# Substitutions in a nanobody against Bordetella YigI

The target is the medium/long-chain acyl-CoA thioesterase YigI from Bordetella.

Target sequence: MIGPFRHLAIHATNLASVMTGFEHNPFLHSLGAVIQSWGDGKIVLSMDLRPQHLNRQGALQGGVVCALLDAACGYSGLVPQMDDSQGNAVTISLAINFIGSVTGGQVLATGTVTGRGRKIYFARAEVCTPDGRILASAQGSFKYGGPQLMASSSTENPA

Starting nanobody, numbered sequentially: QVQLVESGGGSVQAGGSLRLSCAASGRTFSIKIMAWFRQAPGKERENVAVIWLETGSTYYAESVKGRFTISRDNAKNTVYLQMNSLKPEDTAVYYCAASTDRFIPIGRRENYDYWGQGTQVTVSS

Predicted complex (target, then binder):
Amino acid sequence: MIGPFRHLAIHATNLASVMTGFEHNPFLHSLGAVIQSWGDGKIVLSMDLRPQHLNRQGALQGGVVCALLDAACGYSGLVPQMDDSQGNAVTISLAINFIGSVTGGQVLATGTVTGRGRKIYFARAEVCTPDGRILASAQGSFKYGGPQLMASSSTENPA
Amino acid sequence: QVQLVESGGGSVQAGGSLRLSCAASGRTFSIKIMAWFRQAPGKERENVAVIWLETGSTYYAESVKGRFTISRDNAKNTVYLQMNSLKPEDTAVYYCAASTDRFIPIGRRENYDYWGQGTQVTVSS
């Protein structure tokens, strides 16, 4: 019998939504962060702003922005593992520029791997509003603690 | 290529509901994001709602949050916009849009590759 039933997760469950809710990362889960998409050496996270994310001025707290940037950078190097949560990474360094602010709505954090070594990878990230206004940017270095990397595609288009 | 066809527009009294549909055809496997935009007379086209087709995650403009719901039926290559508690300010032509790139600024119309012809929604007081 051909095994179409081995793909029941695609058909019978919303496996992507279970994986993307960060049930295996209590901190990001508690923030309400969600993986929106991944692929081509990139990842997009989103977070709806809640009152507990805001500072005394009603703006998105800088520490929450840092958490999103760190996660976007870190998970960008682990994207081949998103379907079963196998990979790990540890932040070695993260440099952040705070550029703008926001008081409500949703923010998107996009992470992109910028270079890979044997045990370390480099990534950058931005946190933006849905309309593309940049709130913060980061670059950092991360140490692998898990499975092999997929090689970067040489056919990637700027689209 | 991809074609988008909207349906379900019409006239309704304030407080009423309508459900819009957007059926996609052609190379639909390449679509990653679908969205609803609207354009009222004399105003610029604005984003209303967005859905990431792979995850089902959604975004809503503040003016419609809590009243509108975007949803998908991937088997039918169709997205829906359920519009509840309609107000005269919701009167507009509603457009379906699609992108093959999941890493775009989702609220900006220029980042969407495919557009439907639009369907009129009129909300009378």

All structures and outcomes here are computed predictions, plausible but untested by experiment.

## Round 1: F103N

What is the predicted net effect on binding when the starting design, the initial reference, receives F103N?

A large net loss. The binder's Phe103, in CDR3, rests against the target's Trp38, Lys42, Ile43 and Val44. With asparagine, no reliable binding arrangement emerges. A small polar amide probably cannot replace the broad nonpolar ring on this strand surface.

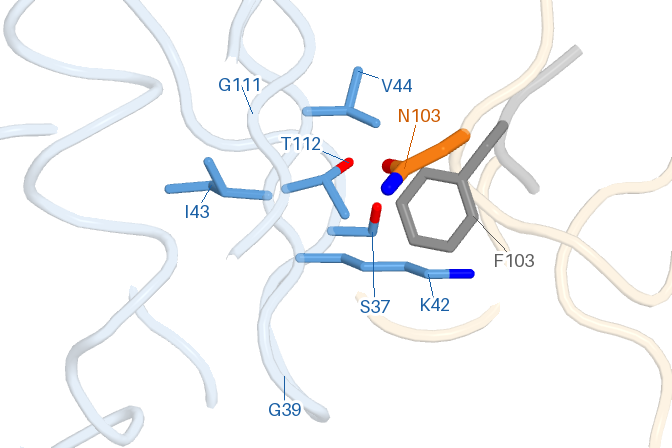
F103N near target Lys42, Ile43 and Val44, with the old side chain gray, the new one orange and target residues blue. In every panel, a dashed line is a polar contact in that particular model; the text follows the consensus of the predictions, so the two can differ.

## Round 2: F103Y

After F103Y, is the binder expected to hold the target more or less avidly?

Far less avidly, it seems. Tyrosine keeps the ring that lies against the target's Trp38 and Val44, yet the binder's placement becomes uncertain. The site may have neither room nor a hydrogen-bond partner for the added hydroxyl.

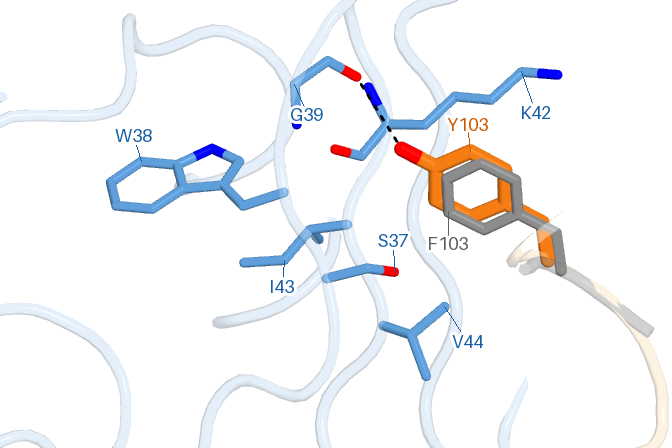
F103Y near target Trp38, Lys42, Ile43 and Val44.

## Round 3: S57R

Is any binding benefit predicted from S57R?

None; it is a liability. Ser57, in the binder's CDR2, touches and hydrogen-bonds to the target's Gln36. The arginine variant has no dependable fit, perhaps because its long, charged side chain crowds this spot.

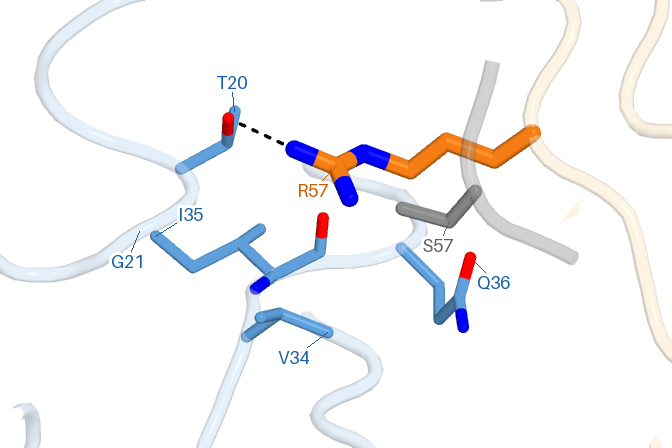
S57R near target Ile35 and Gln36.

## Round 4: Y59F/I106L

What net effect on binding is computed for Y59F/I106L?

A large net loss. In the reference, CDR2's Tyr59 lies against the target's Gln106 and Pro130. CDR3's Ile106 meets target Leu108 and Pro130, and shares a backbone hydrogen bond with the latter. Removing a hydroxyl and moving a branch look conservative, but the complex can no longer be modelled reliably. Either substitution, or both, could be responsible.

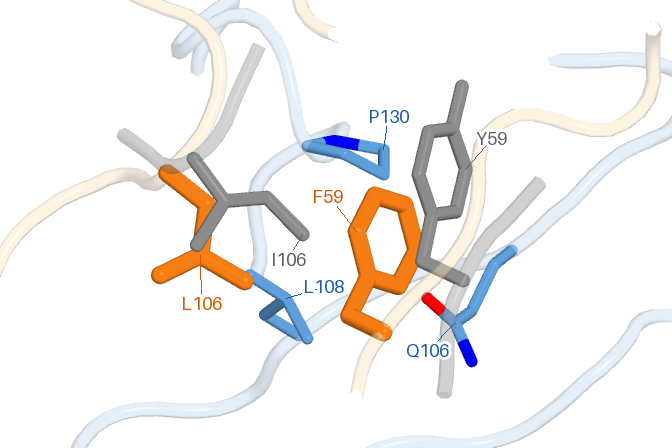
Y59F/I106L near target Gln106, Leu108 and Pro130.

## Round 5: W52L

Does W52L make modelled binding more or less avid?

Much less avid, it seems. The binder's Trp52, in CDR2, spans the target's Gln36 and Leu108, whereas leucine yields no trustworthy placement. Leucine is also hydrophobic, so the indole's breadth and flat shape probably matter.

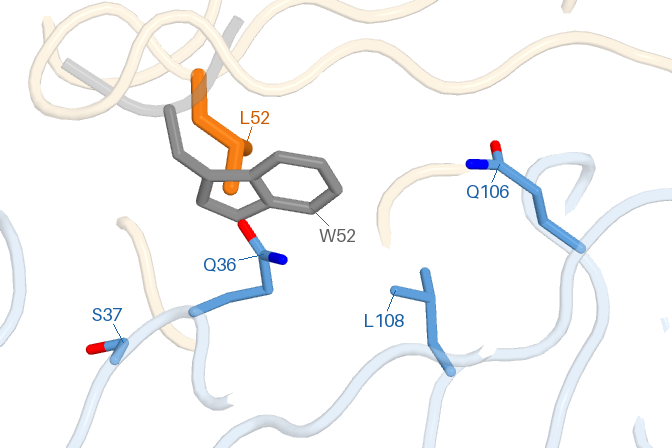
W52L near target Gln36, Ser37 and Leu108.

## Round 6: G107N/R108N

Any predicted binding benefit from G107N/R108N?

No, the pair is a liability. In CDR3, Gly107 makes a backbone hydrogen bond with the target's Pro130, and Arg108 leans on target Asp131. With two asparagines, the binder's position is unresolved. Crowding at 107 or losing a positive charge beside the aspartate could contribute, but the effects cannot be separated.

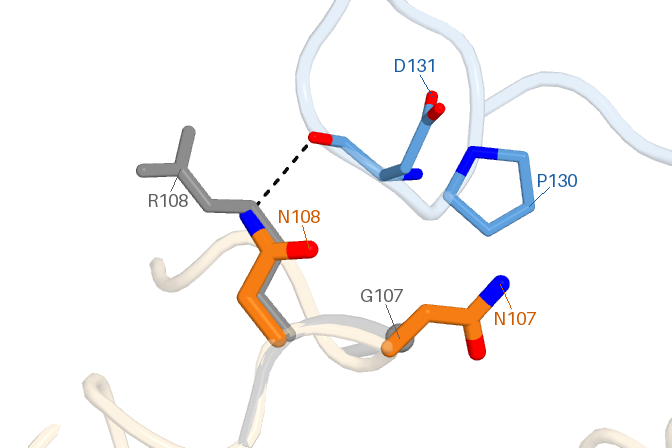
G107N/R108N near target Pro130 and Asp131.

## Round 7: G107A

What is the expected net effect of G107A on binding?

A net gain. The binder's Ala107 keeps glycine's backbone hydrogen bond with target Pro130 and adds close contact with Pro130 and Asp131. Its methyl group likely fills a small gap and may also steady CDR3. This variant becomes the reference.

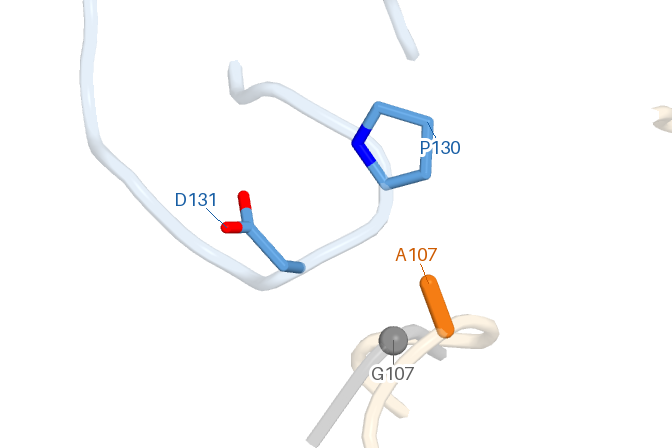
G107A near target Pro130 and Asp131.

## Round 8: R102K

After R102K, is the binder predicted to bind more or less avidly?

More avidly, it seems. Like arginine, lysine at this CDR3 position touches the target's Ser37 and hydrogen-bonds to it and to the backbone of Trp38. The binder shifts, and its Thr55 stops pressing on target Gln36. These contacts do not explain the gain. R102K joins G107A in the reference.

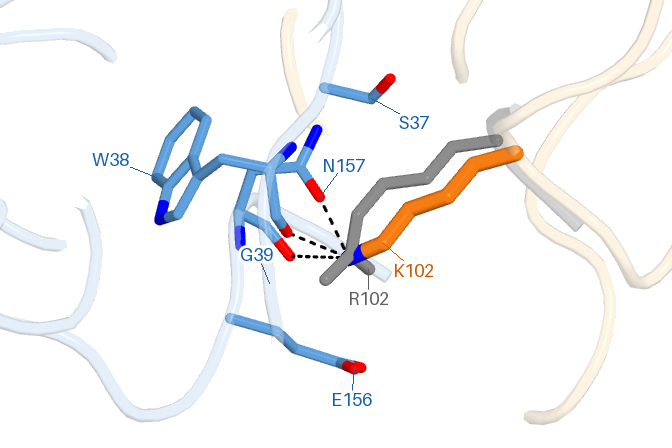
R102K near target Ser37, Trp38 and Gly39.

## Round 9: F29S

Does F29S bring any computed binding benefit?

No benefit, no harm. Neither phenylalanine nor serine at this CDR1 position touches the target consistently, which probably explains the tolerance. The reference keeps Phe29.

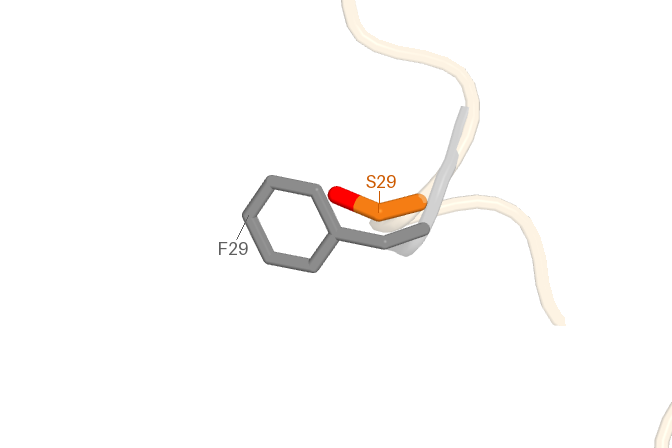
F29S, with no target residue close enough to be drawn.

## Round 10: F29Y/S57G

What is the predicted net effect on binding when the reference is altered by F29Y/S57G?

A large net gain. The binder's Tyr29, like Phe29, has no lasting target contact. Gly57 gives up serine's hydrogen bond and only grazes target Gln36. Meanwhile the binder shifts: its Trp52 gains a hydrogen bond to target Ser37, and its Thr55 both touches and hydrogen-bonds to Gln36.

Glycine may let CDR2 settle closer, which would fit arginine's poor showing here, but neither substitution is tested alone. Both enter the reference.

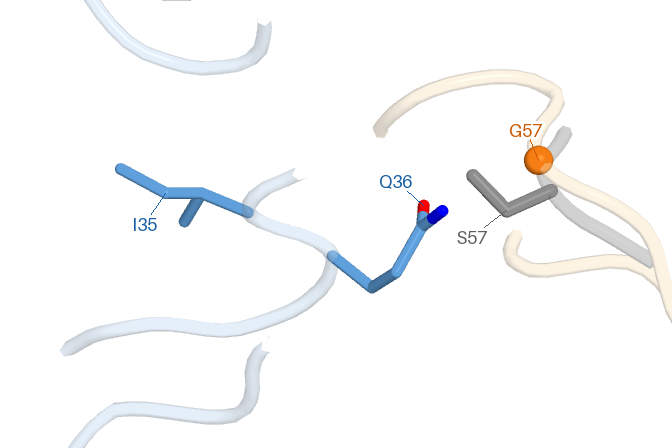
S57G near target Ile35 and Gln36.

## Round 11: F103H

With F103H, is modelled binding more or less avid?

Far less avid, it seems. The binder's Phe103 covers target Ser37, Trp38, Lys42, Ile43 and Val44, but histidine touches only Lys42 and Thr110. Binder Trp52 and Lys102 lose hydrogen bonds to Ser37, and Thr55 leaves Trp38. New contacts from binder Trp52 to Val44 and Pro105 to Asp131 evidently do not compensate. Asparagine, tyrosine and histidine all add polarity, suggesting that this site prefers a wholly nonpolar ring.

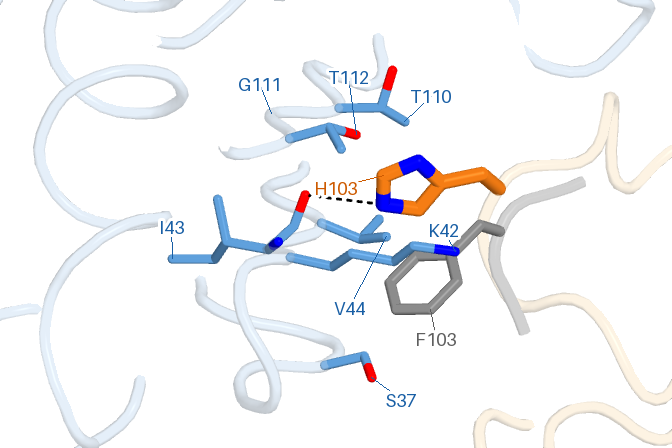
F103H near target Lys42, Val44 and Thr110.

## Round 12: Y59L

Is any binding benefit expected from Y59L?

None; it is a serious liability. The binder's Leu59 still reaches target Gln106 but misses Pro130. Binder Trp52 loses both Leu108 and its hydrogen bond to Ser37, while Thr55 switches its hydrogen bond to the backbone of Gln36. Binder Glu62 meets target Gly105, and binder Lys65 forms a salt bridge with target Asp48, apparently too little to make up the loss. Tyrosine's full reach may help hold CDR2 in place.

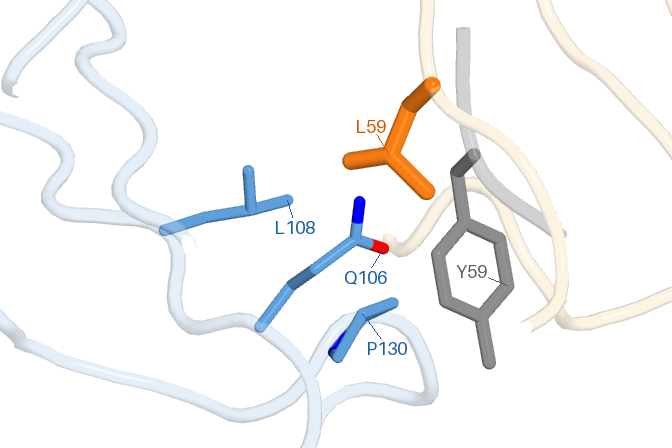
Y59L near target Gln106, Leu108 and Pro130.

## Round 13: Y29I

What net effect on binding is computed for Y29I?

Essentially none. Isoleucine, like tyrosine, makes no persistent target contact from this CDR1 position, which appears to accept quite different side chains. Tyr29 stays.

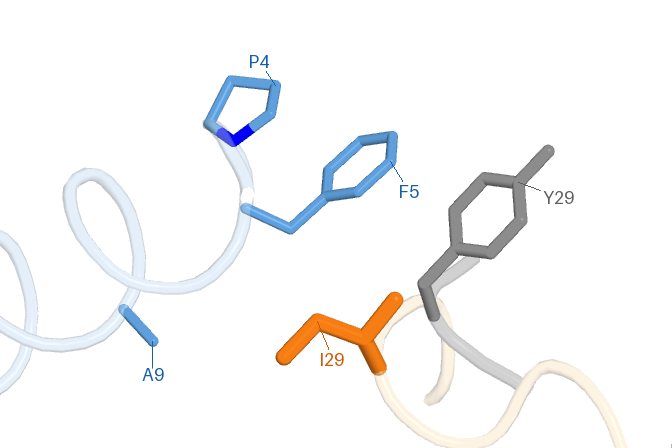
Y29I with target Pro4, Phe5 and Ala9.

## Round 14: T28I

After T28I, is the binder predicted to bind more or less avidly?

Apparently neither. CDR1's Thr28 has no regular contact, whereas Ile28 touches the target's Pro4, and the binder's Asn77 now meets target Phe5. These contacts near the target's N-terminus may be too peripheral to matter. The reference keeps Thr28.

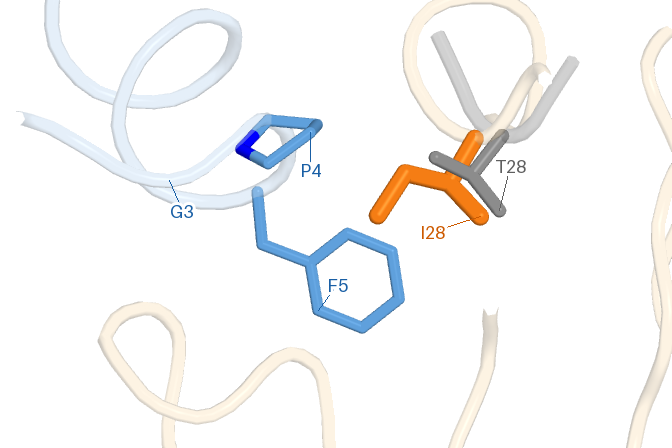
T28I near target Gly3, Pro4 and Phe5.

## Round 15: I31L

Any predicted binding benefit from I31L?

No benefit, no harm. Neither isomer engages the target steadily from this CDR1 position, so moving the branch probably changes little. Ile31 stays.

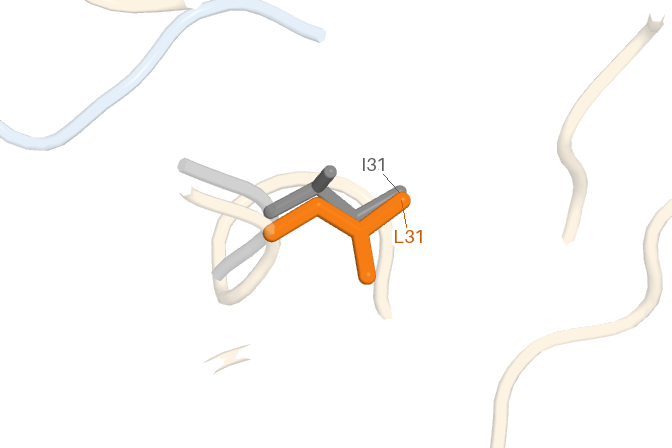
I31L, with no target residue close enough to be drawn.

## What the predictions favor

The best design is the round 10 reference, F29Y/S57G/R102K/G107A. Its interface is modelled with confidence, and it is predicted to bind far better than the starting nanobody.

Final sequence: QVQLVESGGGSVQAGGSLRLSCAASGRTYSIKIMAWFRQAPGKERENVAVIWLETGGTYYAESVKGRFTISRDNAKNTVYLQMNSLKPEDTAVYYCAASTDKFIPIARRENYDYWGQGTQVTVSS

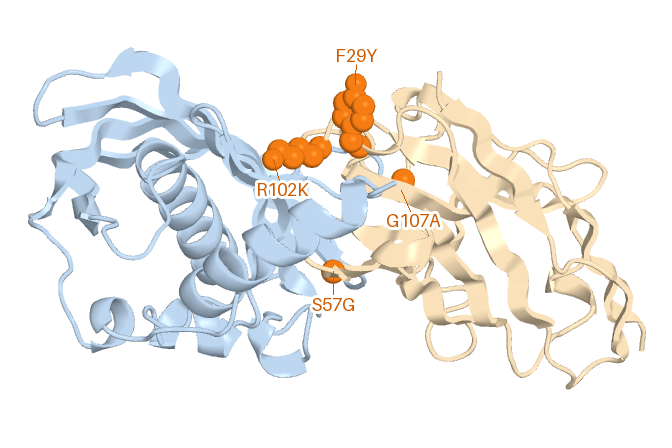
The final complex, with the target pale blue, the binder pale orange and side chains that differ from the start as orange spheres.

CDR2 and CDR3 carry the modelled interface. Against the target's strands, the predictions favor three binder aromatics: Phe103 on the patch around Trp38 and Val44, Trp52 across Gln36 and Leu108, and Tyr59 reaching from Gln106 to the loop residue Pro130. Binder Thr55 hydrogen-bonds to target Gln36, and lysine is preferred to arginine at binder position 102, beside Ser37 and Trp38.

Against the target's Pro130 to Gly132 loop, the favored binder stretch is Pro105, Ile106, Ala107 and Arg108. It combines backbone hydrogen bonds with close packing, and alanine does better than glycine at 107. Binder position 57 appears to suit a small residue, with glycine favored in the company of Tyr29.

The predictions argue against polar groups at binder position 103, leucine at 52 or 59, arginine at 57, and the pairs Y59F/I106L and G107N/R108N. Single substitutions at CDR1 positions 28, 29 and 31 offer little, even when they add contacts.